Designing a minibinder for a bacterial DUF5615 domain

How can a small protein satisfy exposed backbone, greasy side chains and acidic patches all at once? This site on a bacterial DUF5615 domain-containing protein presents all three. Backbone needs hydrogen-bond partners in register, hydrocarbon needs a close-fitting cover, and charges need water or a polar partner. Every structure and outcome here is a model's prediction, plausible but untested by experiment.

The target sequence is: MLLDEDSQAKHLVSLLKMAGHDVWTINEAGIGGALDDVVLDYAAQQGRVLLTRNCDDFLDLHQATPTHAGILAVYQDAEPAKNMSYQAIEIAIGNLETSGVPITNQFIVLNQWNY

The starting binder, of 94 residues, is: QKLKLIIVDGKGGKSFPMFSEEMESYRKKLHKIKKESKDPEEALKELKKMEKEVIEELKEASGKNDKEKRMYLFMLLQMVKQMLAQVKAKMKKQ

Computed backbone of the complex, before any changes:
Amino acid sequence: MLLDEDSQAKHLVSLLKMAGHDVWTINEAGIGGALDDVVLDYAAQQGRVLLTRNCDDFLDLHQATPTHAGILAVYQDAEPAKNMSYQAIEIAIGNLETSGVPITNQFIVLNQWNY
Amino acid sequence: QKLKLIIVDGKGGKSFPMFSEEMESYRKKLHKIKKESKDPEEALKELKKMEKEVIEELKEASGKNDKEKRMYLFMLLQMVKQMLAQVKAKMKKQ
């Protein structure tokens, strides 16, 4: 039996909120179903850092439109056992925050910050 | 203050493009620089050299219209730039 994606997404949202982040989903923002360029523009307008597993599409958008509040991309590894857990995502964000590295206008491969 | 986030749960959760031997080689180099760097200036030098190499490969892939290779090299370039920024941030704290 597999967990549905909605239950998994709610778990990630809960974990990040428990860590103190101000977290929206695209549904809570009222833009569910919008194209990725509209979503990125909305995030930029709201000053929100975009967290996504849809890495290639947002990398293309970053190359075309590099001005935004930041993109945190979570890539799947070629070895599934190395994929980031939700806890690893939260840890990586914490490591990024304490590093002093700017997030604004950046496409950040969050996997690199899991340490 | 923690981050203000918007989560975009996409269906494009792909592996790193290819995760070929080339990609793993670059990832291993980055990891090694991060773990073994005891001299921030030497790490900066190595990262700037790697940035240059990735940019040259990116130009070549773009000229050949090799979209898949272009995408992974551009992603790799972002990783190198973030490591550069991290090293520079550590140097400012001294």
């Amino acid at each position: 039996m597999l967990l549905d994606e909605d239950s998994q997404a709610k778990h990630l949202v809960s974990l990040l909120k428990m860590a103190g982040h101000d977290v929206w989903t695209i549904n809570e923002a009222g833009i569910g179903g919008a194209l990725d360029d509209v979503v990125l523009d909305y995030a930029a307008q709201q000053g929100r850092v975009l967290l996504t597993r849809n890495c290639d599409d947002f990398l293309d958008l970053h190359q075309a439109t590099p001005t935004h509040a930041g993109i945190l991309a979570v890539y799947q590894d070629a070895e599934p056992a190395k994929n980031m857990s939700y806890q690893a995502i939260e840890i990586a964000i914490g490591n990024l925050e304490t590093s002093g590295v700017p997030i604004t206008n950046q496409f950040i491969v969050l996997n690199q910050w899991n340490y | 203050q923690k981050l203000k986030l918007i989560i975009v749960d996409g269906k494009g959760g792909k592996s790193f493009p290819m995760f070929s031997e080339e990609m793993e080689s670059y990832r291993k180099k980055l990891h090694k620089i991060k773990k073994e760097s005891k001299d921030p200036e030497e790490a900066l030098k190595e990262l700037k050299k790697m940035e240059k190499e990735v940019i040259e490969e990116l130009k070549e892939a773009s000229g050949k219209n090799d979209k898949e290779k272009r995408m992974y090299l551009f992603m790799l370039l972002q990783m190198v730039k973030q490591m550069l920024a991290q090293v520079k941030a550590k140097m400012k704290k001294q």

The binder's first strand pairs with two target strands, around Asp22 and Val49, while its third helix lies across target Leu59, Phe107 and Val109. Each step makes two substitutions in the binder and is compared with the working design, the best so far.

1. What does R27V/A89T do at the margins of the interface? Binder Arg27, in the first helix, has no lasting partner, and Ala89, in the third, grazes target Ser99 and Gly100. The variant comes out behind in the prediction and is set aside. Thr89 rests against Gly100, while Val27 stays unengaged. Both newcomers branch at the beta carbon, which may strain their helices.

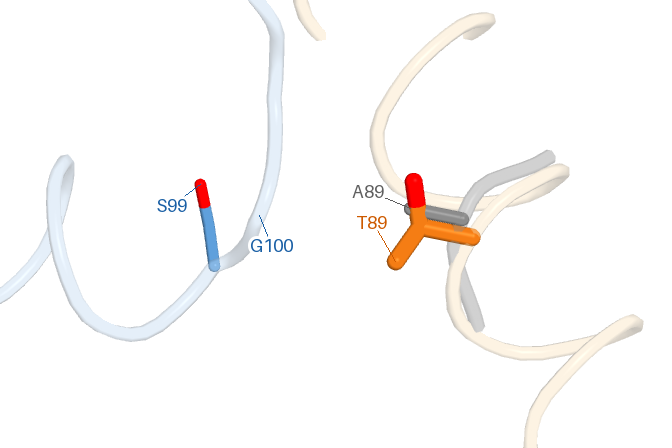
A89T beside target Ser99 and Gly100, with the old side chain gray, the new one orange and target residues blue. Only one of the repeated predictions is pictured each time, with dashes for its possible hydrogen bonds; the text follows the consensus of the predictions, so the two can differ.

2. How do the aromatic rings of L5F/Q78Y fare? Binder Leu5, in the strand, touches target His21 and Val49, and helical Gln78 lies against target Phe107. The modelled interface deteriorates sharply, and the pair is dropped. The model cannot place this binder reliably, so crowding by either ring is only a guess.

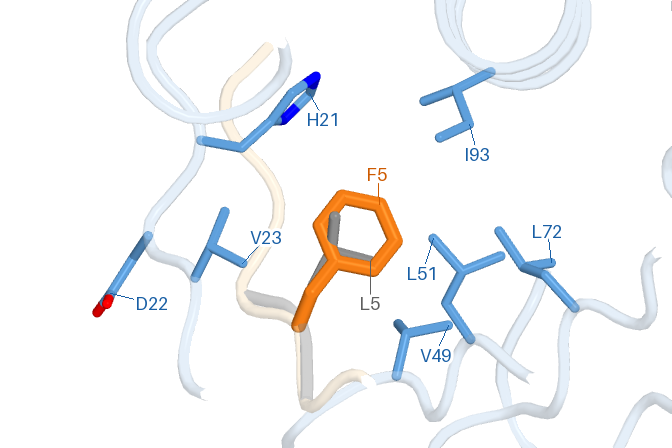
L5F among target His21, Val49, Leu51 and Ile93.

3. What follows from F74V/K93W in the third helix? Binder Phe74 covers target Leu59 and Gln63, and Lys93 brushes target Thr98. This pair is predicted to be strongly deleterious and is not kept. Val74 reaches only Leu59, Trp93 finds no regular partner, and binder Ala85 leaves target Val101. Valine may be too short to replace the ring, though Trp93 could share the blame.

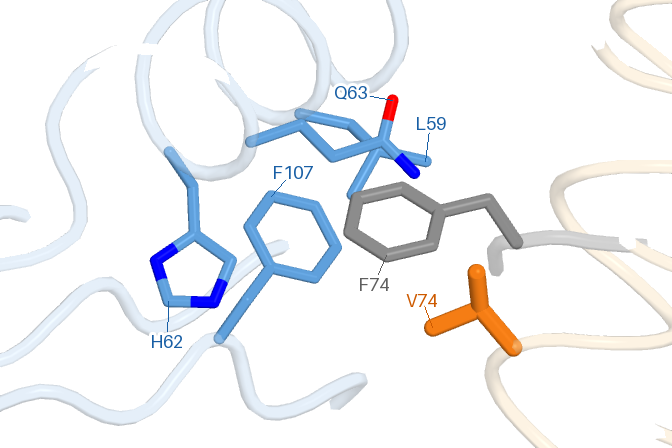
F74V near target Leu59, His62, Gln63 and Phe107.

4. What about L5I/D9S? Besides touching target His21 and Val49, binder Leu5 pairs its backbone with target Asp22 and Trp24; Asp9, in the following loop, makes no persistent contact. The variant is predicted to bind more tightly and becomes the working design. Ile5 keeps the pairing but leaves Val49, Ser9 skims target Ala9, and binder Val8 loses several partners, so the contacts do not explain the gain. Isoleucine's preference for strands, or removal of a charge, may contribute.

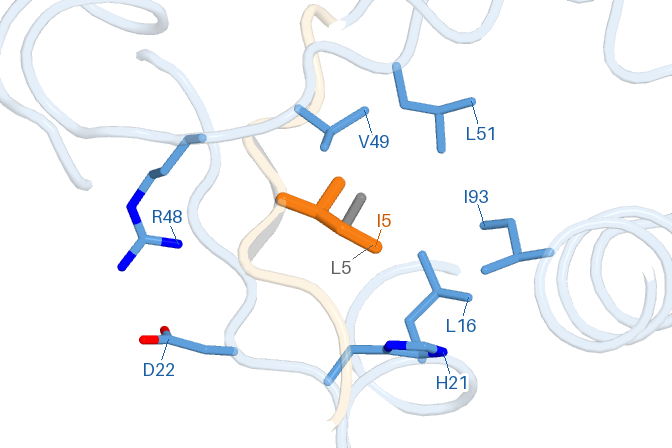
L5I with target His21, Asp22, Val49 and Leu51.

5. Where does I6L/M75D lead? Binder Ile6, in the strand, nestles among target Trp24, Ile26, Tyr42, Ala43, Arg48 and Leu50, while helical Met75 meets target Cys55, Tyr75, Phe107 and Val109. The prediction puts the variant far behind, and it is discarded. No dependable bound arrangement emerges. Burying aspartate on a largely nonpolar patch is probably costly, but its effect cannot be separated from leucine's.

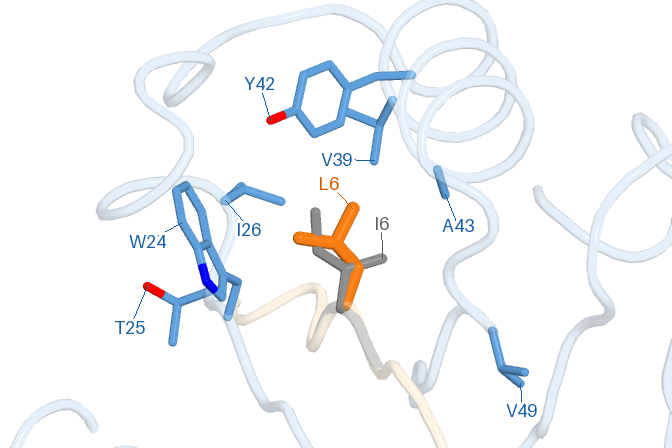
I6L among target Trp24, Ile26, Tyr42 and Ala43.

6. How does the site respond to F16W/Q82K? Binder Phe16, in a loop, touches target Asp56. Helical Gln82 lies against target Ile108 and Trp113 and hydrogen-bonds to the backbone of Val109. Much weaker binding is predicted, so the working design stands. The binder's position becomes uncertain. Lysine may be unable to reproduce the amide's fit, and the larger Trp16 may also interfere.

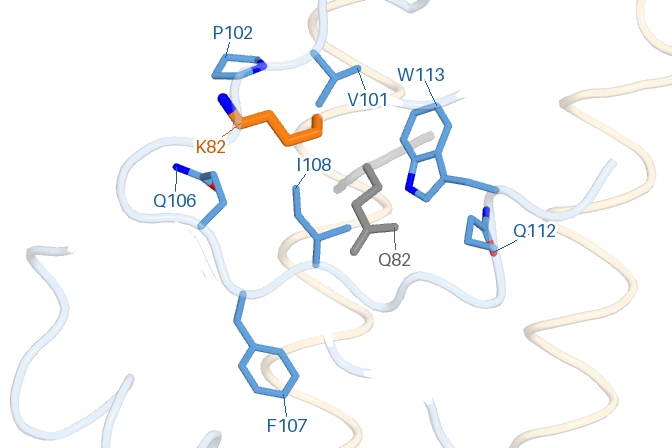
Q82K, with the variant overlaid on the earlier design's pose, near target Phe107, Ile108 and Trp113.

7. What happens with I5D/K11N? Binder Ile5 sits against target His21 within the paired strand, and loop residue Lys11 lightly meets target Glu5. The modelled interface deteriorates greatly, and neither substitution is retained. The model offers no trustworthy complex. Aspartate is a poor strand former and is costly to shield from water, which makes it the likelier cause.

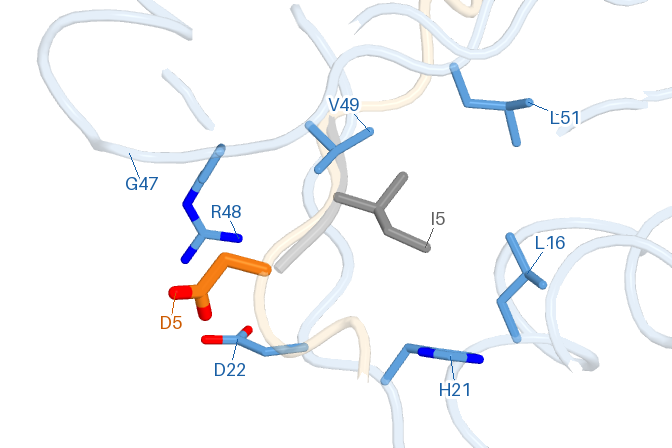
I5D near target Leu16, His21, Val49 and Leu51.

8. And what of I5G/M83Y? Binder Ile5 pairs its backbone with target Asp22 and Trp24, while helical Met83 only grazes target Gln112. The variant comes out well behind in the prediction and is left aside. The binder settles differently: Gly5 pairs with target Val49, binder Leu3 loses target His21 and Asp22, and Tyr83 leans on Gln112. Flexible glycine probably holds the strand's register less firmly.

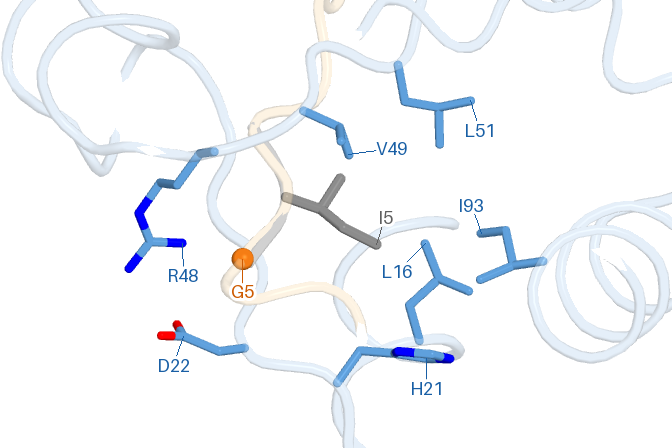
I5G near target His21, Asp22, Arg48 and Val49.

9. What does E24L/R27I do to the first helix? Binder Glu24 brushes target Tyr75, and Arg27 now lies along target Asn111 and Gln112. The pair is predicted to be highly deleterious and goes no further. Neither new side chain keeps a partner, and binder His31 loses target Gln112 and Tyr115. Shorter hydrocarbon side chains seem poorly suited to this polar surface.

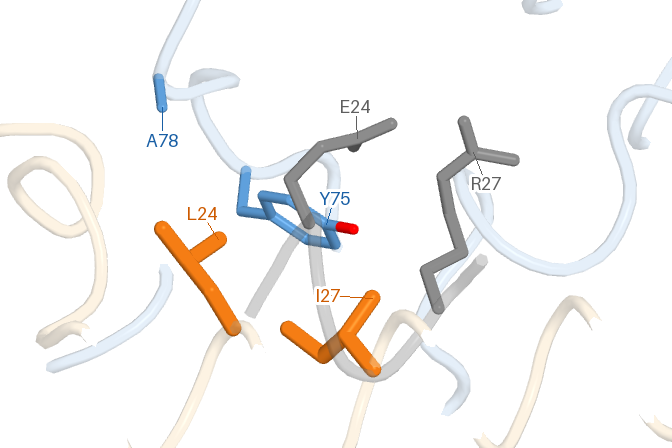
R27I and E24L, with the old binder overlaid on the new pose, near target Tyr75 and Ala78.

10. How does L3I/M23L compare? Binder Leu3, just before the strand, touches target His21, Glu97 and Ile103, and Met23, in the first helix, rests on target Tyr75. The modelled interface improves, and both substitutions enter the working design. Ile3 trades Ile103 for target Val49, while Leu23 keeps Tyr75. Binder Gln1 and Ser20 gain hydrogen bonds to target Glu97 and Asp77, respectively. Isoleucine may favor an extended backbone and leucine may steady the helix, but neither is tested alone.

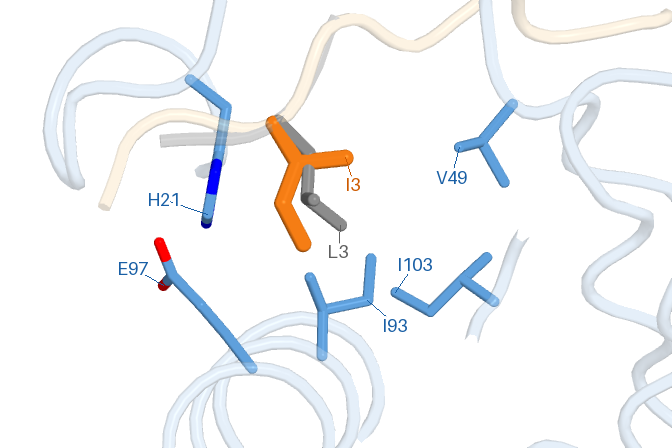
L3I among target His21, Val49, Glu97 and Ile103.

11. What comes of I6W/M71K? Binder Ile6 occupies the pocket by target Trp24 and Tyr42, and Met71, in the third helix, touches target Asp56 and Leu59. The pair is predicted to be roughly neutral and is not carried forward. Trp6 keeps the strand pairing and reaches target Thr25, Ala29, Ile31 and Val39, though it leaves Leu50. Lys71 forms salt bridges with target Asp56 and Asp60, while binder Lys67 loses its own to Asp60. Gains and losses may simply cancel.

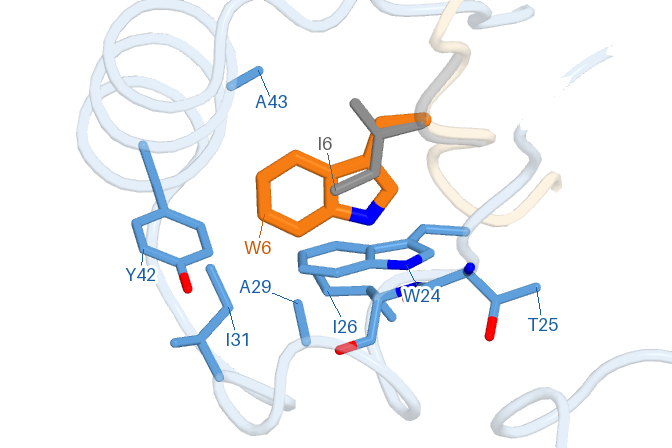
I6W among target Trp24, Thr25, Ala29, Ile31 and Tyr42.

12. What is the effect of K67H/Q82W? In the binder's third helix, Lys67 forms a salt bridge with target Asp60, and Gln82 bonds to the backbone of target Val109. The variant is predicted to bind far more weakly and is dropped. Its placement is too uncertain for contacts to be read. Histidine is mostly uncharged, and tryptophan may not fit beside target Ile108 and Trp113; either could matter.

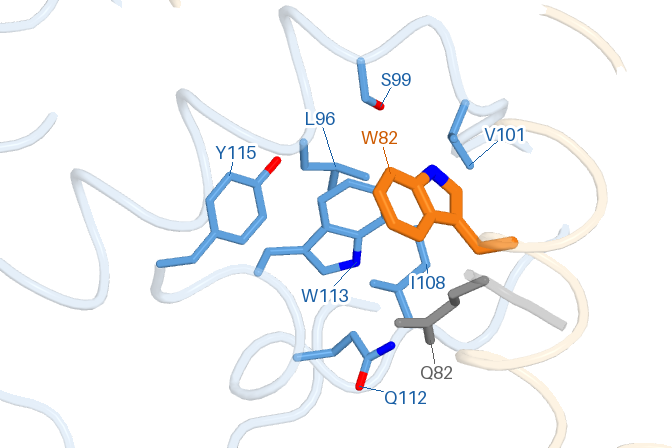
Q82W, with the variant overlaid on the earlier design's pose, near target Ile108, Trp113 and Tyr115.

13. How does E24W/K67F turn out? Binder Glu24 now hydrogen-bonds to target Tyr75, and Lys67 pairs with target Asp60. In the prediction the variant falls far behind, leaving the working design unchanged. Trp24 has no stable partner, Phe67 merely skims Asp60, and binder Ser20 loses its bond to target Asp77. The rings apparently give up polar interactions without finding a surface to cover.

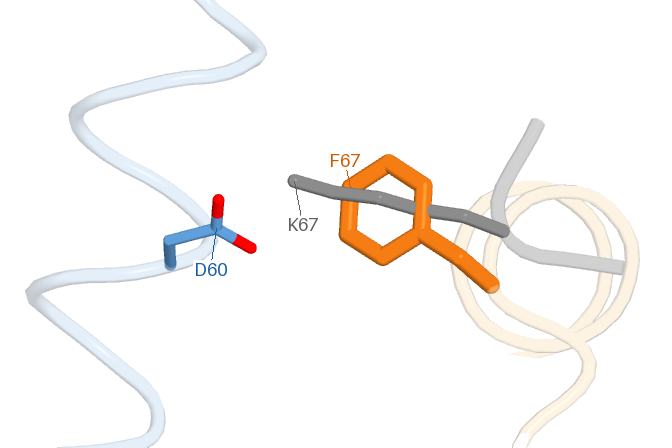
K67F beside target Asp60.

14. What does the model make of G13R/Q82Y? Binder Gly13, in a loop, brushes target Asn54, while Gln82 sits against target Ile108 and Trp113. The pair is predicted to be severely deleterious and is not adopted. Again no reliable complex appears. Lysine, tryptophan and tyrosine at binder position 82 all accompany this result, suggesting that glutamine's size and hydrogen bonding matter, although each comes with another substitution.

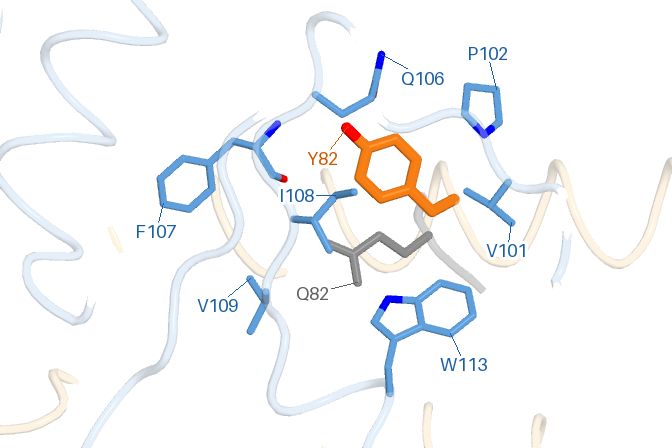
Q82Y, with the variant overlaid on the earlier design's pose, near target Ile108, Val109 and Trp113.

15. How does I6L/K14Q fare? Binder Ile6 contacts a pocket that includes target Tyr42 and Leu50, and loop residue Lys14 has no regular partner. The modelled interface deteriorates markedly, so the pair is set aside. Leu6 keeps its backbone pairing and gains target Thr25 but loses Tyr42 and Leu50. Gln14 makes only glancing contacts around target Asn54. Leucine's different branching may suit this strand and pocket less well.

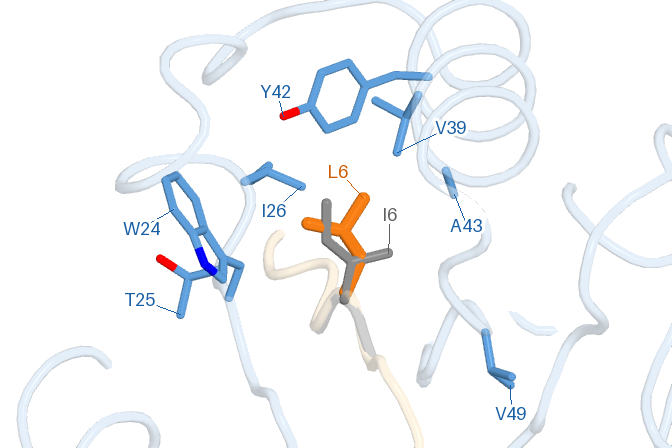
I6L beside target Trp24, Thr25, Ile26 and Tyr42.

16. What results from H31F/M83V? Binder His31, in the first helix, hydrogen-bonds to the backbone of target Gln112 and touches Tyr115; Met83 grazes the same Gln112. Predicted binding is much weaker, and the working design stays. Phe31 holds neither partner, while Val83 remains marginal. Phenylalanine lacks histidine's hydrogen-bonding nitrogens, a plausible cause, though valine may also unsettle its helix.

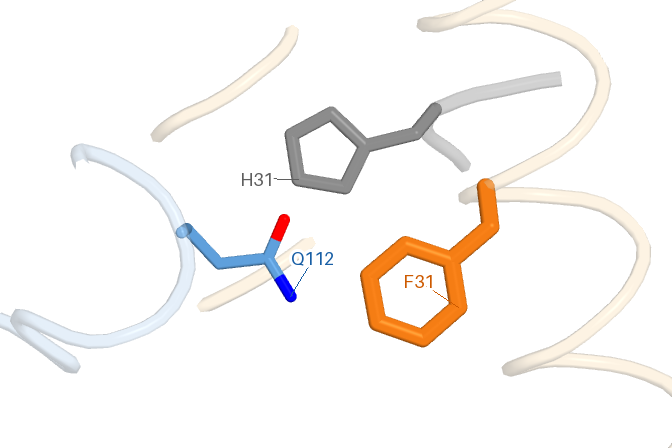
H31F, with the old binder overlaid on the new pose, near target Gln112.

17. What happens under I6L/F74M? Binder Ile6 fills its pocket beside target Leu50, and Phe74 spans target Leu59, His62 and Gln63. The variant comes out far behind in the prediction and is not kept. Leu6 retains Tyr42 this time but leaves Leu50, and Met74 touches only Gln63. Like valine, methionine covers less than the ring does. Leu6 is also suspect, although losing Leu50 is an incomplete explanation, since Trp6 loses it in a neutral step.

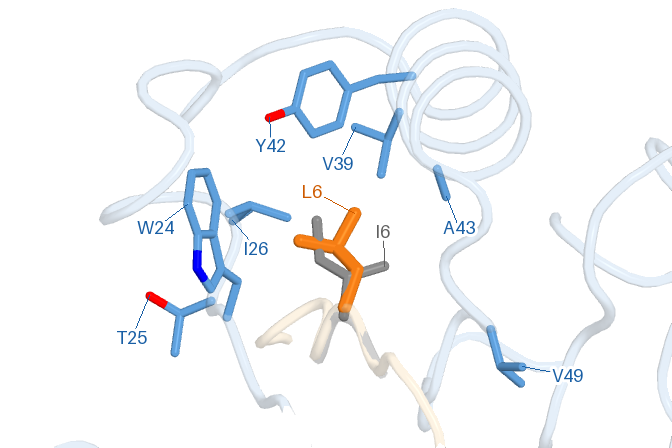
I6L near target Trp24, Ile26, Tyr42 and Ala43.

The best design overall comes from step 10. It carries L3I/L5I/D9S/M23L and comes out ahead of the start in the prediction, with a confidently modelled interface.

Its sequence is: QKIKIIIVSGKGGKSFPMFSEELESYRKKLHKIKKESKDPEEALKELKKMEKEVIEELKEASGKNDKEKRMYLFMLLQMVKQMLAQVKAKMKKQ

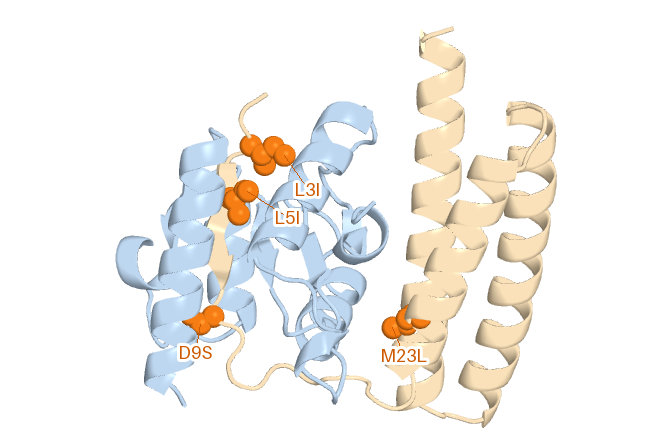
The whole final complex, with the target pale blue, the binder pale orange and side chains that differ from the start as orange spheres.

What, then, does this target want? Since substitutions come in pairs, preferences at single positions remain inferences. The predictions favor a binder strand paired with target Asp22, Trp24, Val49 and Leu51, with beta-branched hydrophobic residues along it: isoleucine at binder positions 3, 5, 6 and 7 and valine at 8. Tryptophan at 6 appears tolerated alongside Lys71.

In the third helix, they favor binder Phe74 over target Leu59 and His62, nonpolar Met75 against target Tyr75 and Val109, and the amide of Gln82 at the backbone of Val109. Around the edges, they favor a positive charge near target Asp60, binder Leu23 and Glu24 at target Tyr75, and polar Arg27 and His31 near target Gln112.

The predictions argue against phenylalanine, aspartate or glycine at binder position 5, leucine at 6, smaller side chains at 74, aspartate at 75, and lysine or large rings at 82. They also discourage exchanging the binder's polar edge contacts for hydrophobic bulk.